An aspartate on the helical surface of the target, subunit IIA of a PTS lactose/cellobiose transporter from Lentilactobacillus, accepts hydrogen bonds from CDR2 of the starting nanobody. CDR1 lies against a glutamine on another helix, with CDR3 nearby. All structures and binding effects here are computed rather than measured, and may be mistaken.

Target sequence: MKDAELNQISMTMLSQAGKAKKNIQEALVVMEQSEADADRVAEYLGNAHEALVEAHKAQNRAIKHSDTLTYSLLFTHAQDTLMNTEEGLFLVQHFIKIINNKLK

Starting nanobody: QVQLQESGGGLVQAGGSLRLSCAASGTIDVIYRMGWYRQAPGKEREFVATISASGRTDYADSVKGRFTISRDNAKNTVYLQMNSLKPEDTAVYYCAVSLTKSGSNAYWGQGTQVTVSS

The two are predicted to dock like this:
């Protein structure tokens, strides 16, 4: 795989992870209000999910060529960022369900 | 990835009732809209009913008053209570989810056959 292609893949992963983080933040801002609109929260989390799907598509393009990959600090950073963003979405979704089921 | 598993289809006499269920599982637990669609042989897939996370519902005119959609957000499960069934309700019923207001249905189930005999 060419270095330029791997850099493009890495930047796509970072861009989509950033979009997902922004949408997770917006969902939490809605949840901070006294009467959170469940549809708005769900839409923001849906946007985050779609961005992570696009990030994983980009990551999969690099993995398809794993036999020719060399170490890339940018790609490693992109993978780390993608993984922590996914953990954030996982936790936020579970906490929202806990709040809605136990604290309301 | 979201996986959808329908159940509850079958054969029933006209005037009877069935309840369909569809459970969503996978990487997303907070789902904007869940819905039901159907496709009869030789026809295009048509909208039946949807329900949003806040409980807002919409129905096709052909099923209003006979079908009721509901959801359990804790289980990510949508239900379709079908009463006063007619032979023209015979179709494969599909569960679908939409993650955003403007988005198309992002995930579909495999479908469950509903057959209404006269």
């Amino acid at each position: 795989m060419k270095d330029a292609e791997l850099n493009q893949i890495s930047m796509t992963m970072l861009s989509q992870a950033g979009k997902a983080k922004k949408n997770i933040q917006e969902a939490l801002v809605v949840m901070e209000q006294s009467e959170a609109d469940a549809d708005r929260v769900a839409e923001y989390l849906g946007n985050a999910h779609e961005a992570l799907v696009e990030a994983h598509k980009a990551q999969n393009r690099a993995i398809k060529h794993s036999d020719t990959l060399t170490y890339s600090l940018l790609f490693t950073h992109a993978q780390d960022t993608l993984m922590n963003t996914e953990e954030g979405l996982f936790l936020v979704q579970h906490f929202i369900k806990i709040i809605n089921n136990k604290l309301k | 990835q979201v996986q959808l598993q329908e159940s509850g289809g079958g054969l029933v006499q006209a005037g009877g009732s069935l309840r369909l269920s569809c459970a969503a599982s996978g990487t997303i637990d907070v789902i904007y809209r869940m819905g039901w669609y159907r496709q009869a042989p030789g026809k295009e897939r048509e909208f039946v009913a949807t329900i949003s996370a806040s409980g807002r519902t919409d129905y096709a005119d052909s099923v209003k008053g006979r079908f009721t959609i509901s959801r359990d957000n804790a289980k990510n499960t949508v239900y379709l209570q079908m009463n006063s069934l007619k032979p023209e309700d015979t179709a494969v019923y599909y569960c679908a989810v939409s993650l955003t207001k403007s988005g198309s249905n992002a995930y579909w189930g495999q479908g469950t056959q509903v057959t209404v005999s006269s």

Nanobody residues are numbered sequentially along the chain. Each trial mutates the parent, the best design up to that point.

## Trial 1: D29L and S54E

Binder Asp29 in CDR1 touches target Gln93 and Lys97, while Ser54 in CDR2 hydrogen-bonds to target Asp39. The D29L/S54E variant probably binds the target far worse. It cannot be placed reliably. Glutamate beside Asp39 would replace a hydroxyl donor with a repelling charge, but the two mutations are not separated here.

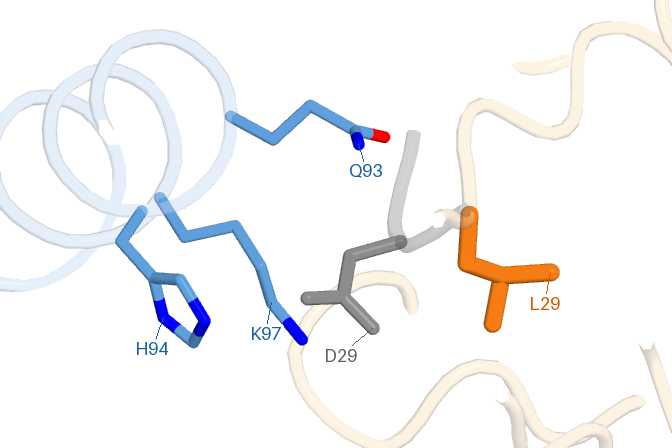
D29L overlaid on the parent's pose near target Gln93, His94 and Lys97, with the old side chain gray, the new one orange and target residues blue. Only one of the repeated predictions is pictured each time, with dashes for its possible hydrogen bonds; the discussion ignores those that don't recur across predictions.

## Trial 2: Y32N

Binder Tyr32 in CDR1 rests against target Asp39, Ala42 and Glu43. Y32N appears to impair predicted binding severely. No dependable binding mode emerges, plausibly because the small amide cannot cover the helix surface as the ring does.

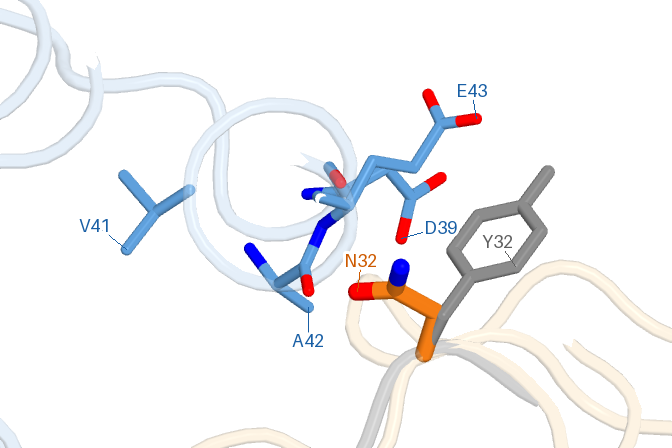
Y32N overlaid on the parent's pose near target Asp39, Ala42 and Glu43.

## Trial 3: A53L

Binder Ala53 in CDR2 touches target Ala38 and hydrogen-bonds through its backbone to Asp39. With A53L, predicted affinity is neither gained nor lost, and the parent stays. Leucine makes the same contacts, so its bulk seems to add little. Elsewhere, binder Arg56 gains a salt bridge to target Asp37, and binder Lys101 loses its backbone bond to Glu43.

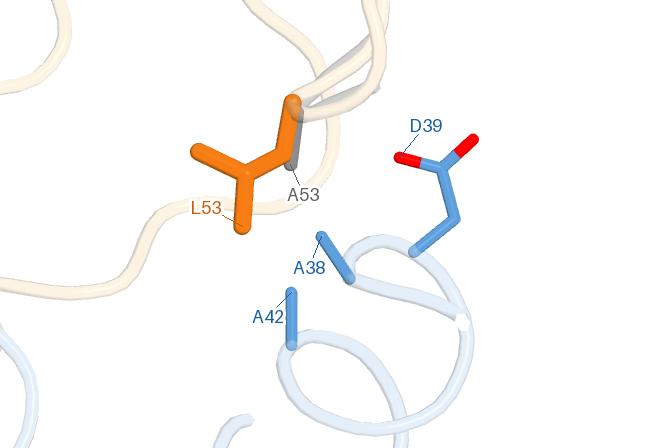
A53L beside target Ala38, Asp39 and Ala42.

## Trial 4: Y107E

Binder Tyr107 in CDR3 hydrogen-bonds to target His49. Y107E is evaluated, and the result is a looser predicted binder than the parent. Glutamate holds no lasting contact, perhaps because it is too short to reach the histidine.

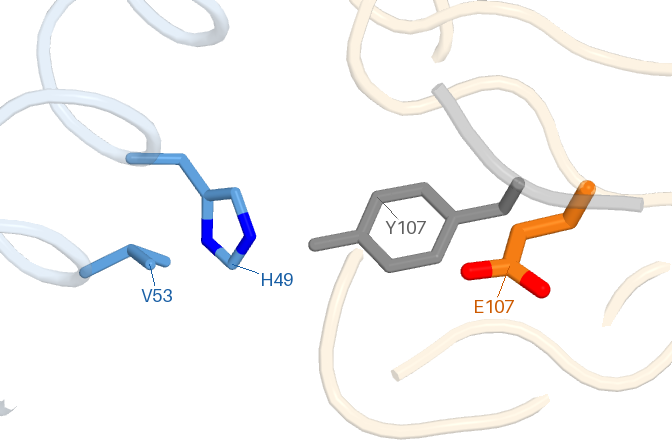
Y107E near target His49 and Val53.

## Trial 5: I28T

Binder Ile28 in CDR1 lies against target His49. The I28T variant probably binds much worse, and its position on the target becomes uncertain. Threonine keeps the branched shape but is smaller and polar, which suggests that this spot needs a larger nonpolar surface.

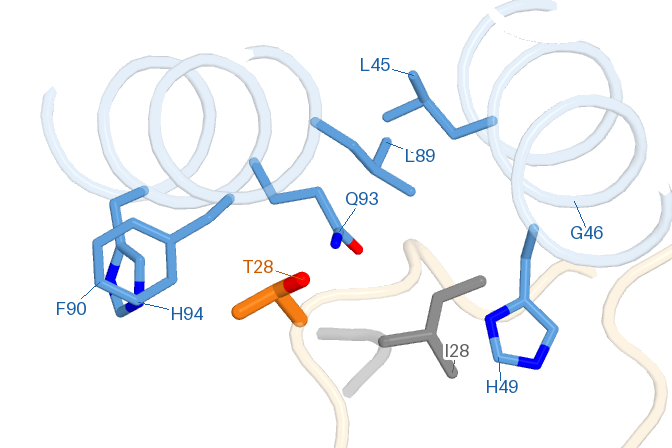
I28T overlaid on the parent's pose near target Leu45, His49, Phe90 and His94.

## Trial 6: A53I

Binder Ala53 meets target Ala38 and, through its backbone, Asp39. A53I appears to improve predicted binding, and the variant becomes the parent. Isoleucine packs across Ala38, Asp39 and Ala42, although the backbone bonds from this position and from binder Lys101 are lost. Branching close to the backbone may fit this shallow patch better than the shape of leucine does.

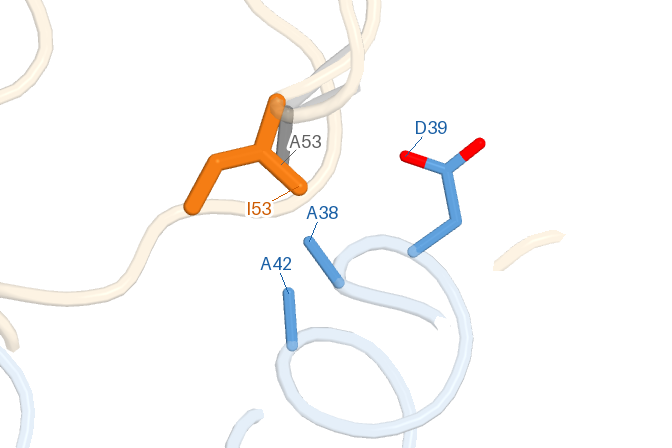
A53I beside target Ala38, Asp39 and Ala42.

## Trial 7: V30L

In the new parent, binder Val30 in CDR1 sits among target Ala42, Leu45, Gln93 and Ile96, with a backbone bond to Gln93. As a result of V30L, predicted affinity is lost. Leucine keeps only Leu45 and Ile96, probably being too long to seat between the helices. A new salt bridge from binder Asp29 to Lys97 and the restored bond from binder Lys101 to Glu43 do not compensate.

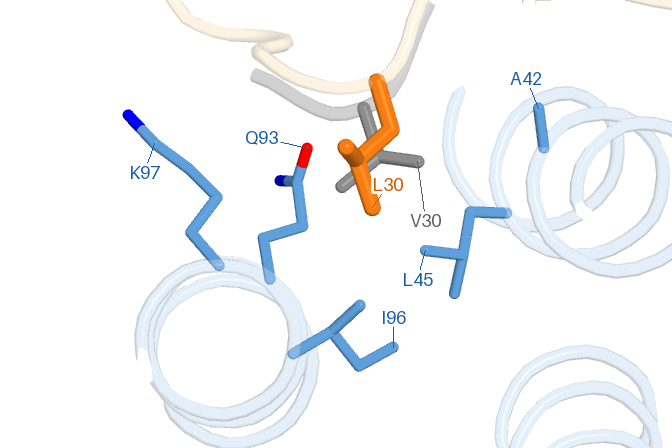
V30L among target Ala42, Leu45, Gln93 and Ile96.

## Trial 8: T27S and D29L

Binder Thr27 and Asp29 both bond through their backbones to target Gln93, and Asp29 touches Lys97. The T27S/D29L variant is predicted to bind more tightly than the parent and replaces it. Both bonds persist, and Leu29 spreads over Gln93, His94 and Lys97. Binder Asn73 and Lys101 gain backbone bonds to Lys97 and Glu43, respectively, while binder Leu99 and Tyr107 lose their hold on His49. The broader packing may explain the gain, though neither mutation is tested alone.

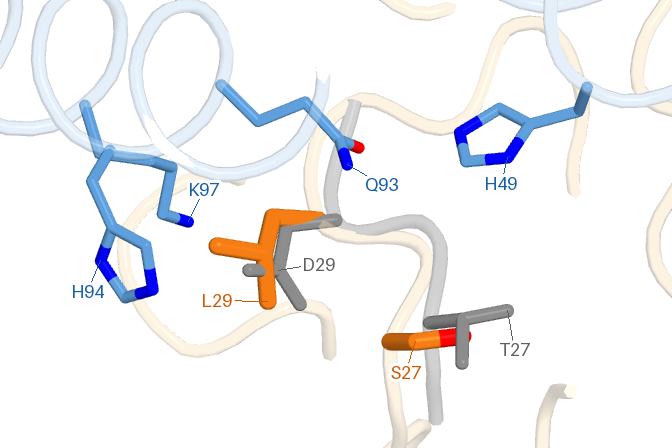
T27S and D29L near target His49, Gln93, His94 and Lys97.

## Trial 9: L29D and I31L

Binder Leu29 covers target Gln93, His94 and Lys97, whereas Ile31 only grazes Ala42. The L29D/I31L variant probably binds far worse. Asp29 keeps the backbone bond but packs only against Lys97, Leu31 makes no stable contact, and binder Ser27 loses its bond to Gln93. Reduced packing or a reshaped loop could be responsible.

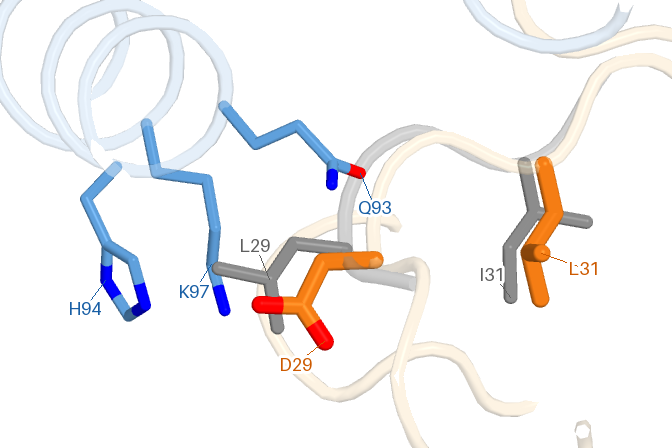
L29D and I31L near target Gln93, His94 and Lys97.

## Trial 10: K101A

Binder Lys101 in CDR3 bonds through its backbone to target Glu43. K101A appears to impair predicted binding. The bond survives, so the contacts do not explain the loss. A positive charge may help at longer range near this acidic surface.

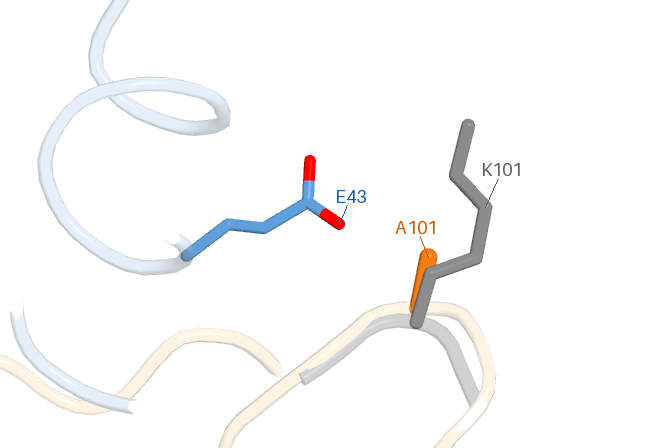
K101A beside target Glu43.

## Trial 11: L99Y

Binder Leu99 in CDR3 lightly brushes target Ala42, Glu43, Gly46 and His49. With L99Y, much of the predicted affinity is lost. Tyrosine presses against Gly46, His49 and Glu50, so the contacts offer no clear reason. The ring may crowd the loop.

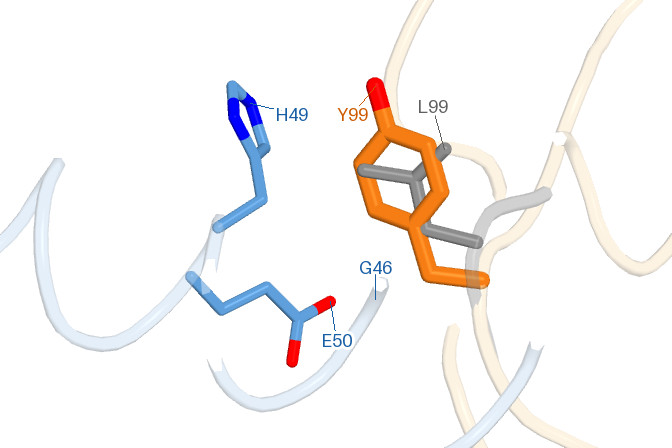
L99Y against target Gly46, His49 and Glu50.

## Trial 12: R33Y and S52Y

Binder Arg33 in CDR1 has no persistent target contact, while Ser52 in CDR2 hydrogen-bonds to target Asp39. The R33Y/S52Y variant is predicted to be a far looser binder than the parent. It finds no convincing placement. Either ring could be disruptive, although only S52Y alters a direct contact.

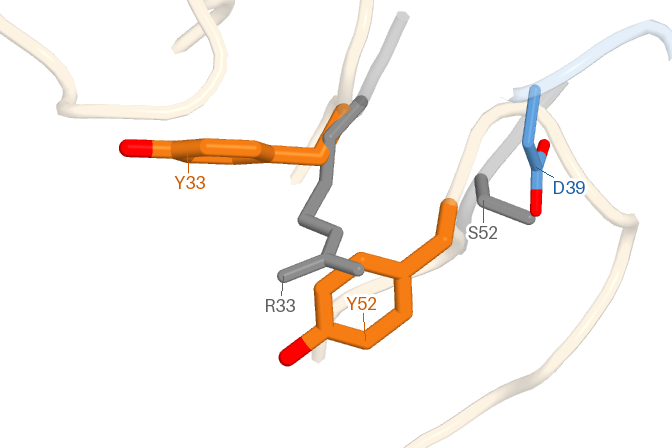
R33Y and S52Y overlaid on the parent's pose near target Asp39.

## Trial 13: S54T

Binder Ser54 bonds to target Asp39 through both backbone and hydroxyl. The S54T variant probably binds far worse, and it cannot be positioned with confidence. Threonine retains the hydroxyl, so its extra methyl group may disturb a tight turn around the aspartate. This makes S54E a plausible cause of the loss in trial 1.

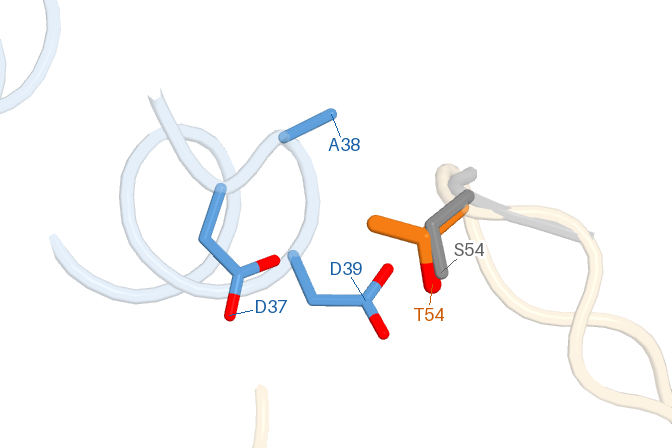
S54T overlaid on the parent's pose near target Asp37, Ala38 and Asp39.

## Trial 14: S52Y

Binder Ser52, which hydrogen-bonds to target Asp39, is now mutated alone. S52Y appears to impair predicted binding greatly, leaving no reliable pose. The ring probably carries its hydroxyl too far out and obstructs the approach. This mutation is enough to account for trial 12.

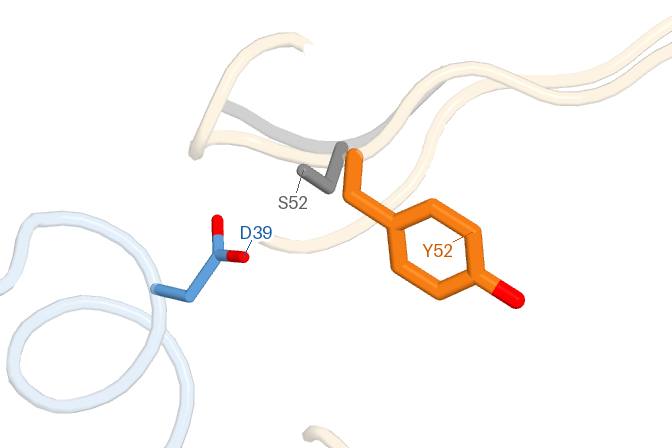
S52Y overlaid on the parent's pose near target Asp39.

## Trial 15: L29V

Binder Leu29 packs against target Gln93, His94 and Lys97. With L29V, predicted affinity is essentially unchanged, and the parent stays. Valine keeps these contacts and the backbone bond, suggesting that a smaller aliphatic side chain suffices. Binder Leu99 regains His49, while binder Val30 loses Ile96.

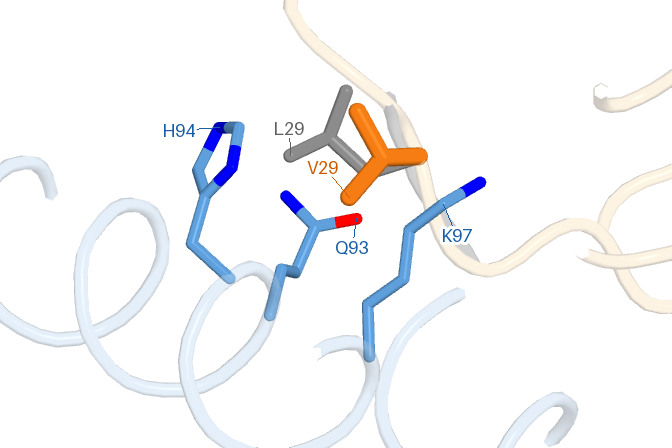
L29V against target Gln93, His94 and Lys97.

## Trial 16: I28S and I53Y

Binder Ile28 touches target His49, and Ile53 covers target Ala38, Asp39 and Ala42. The I28S/I53Y variant is a much looser predicted binder than the parent. Ser28 hydrogen-bonds to target His94, and Tyr53 bonds to target Asp39 and Asn100 while still touching both alanines. Binder Leu29 shifts toward His49, which Leu99 also touches, and both Ser27 and Leu29 lose their bonds to Gln93. Displacement of CDR1 is a likely cause, consistent with I28T, but I53Y may contribute.

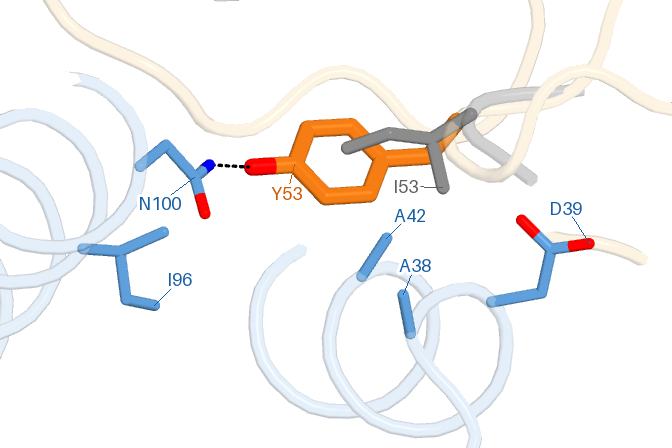
I53Y near target Ala38, Asp39, Ala42 and Asn100.

## What the target favors

The best design comes from trial 8 and carries T27S, D29L and A53I. It is predicted to bind far better than the starting nanobody, with moderate confidence in the modelled interface.

Final sequence: QVQLQESGGGLVQAGGSLRLSCAASGSILVIYRMGWYRQAPGKEREFVATISISGRTDYADSVKGRFTISRDNAKNTVYLQMNSLKPEDTAVYYCAVSLTKSGSNAYWGQGTQVTVSS

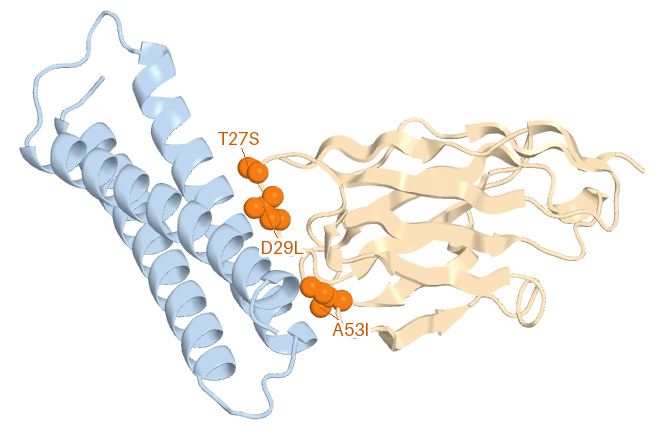
The final complex, with the target pale blue, the binder pale orange and the side chains that differ from the start as orange spheres.

At target Asp39, the predictions favor small hydroxyl donors at binder positions 52 and 54, joined in the final model by a salt bridge from binder Arg56. Isoleucine at 53 and tyrosine at 32 cover the adjoining helix surface.

At target Gln93, they favor backbone bonds from binder positions 27, 29 and 30, surrounded by aliphatic side chains: isoleucine at 28, leucine or valine at 29, and valine at 30. In CDR3, they favor keeping Leu99 and Lys101, and prefer tyrosine to glutamate at 107.

The changes to avoid are added bulk at 30, 52, 54 or 99 and small polar residues at 28 or 32. New contacts do not by themselves improve predicted binding, and the favored designs preserve the hydrogen bonds around both Asp39 and Gln93.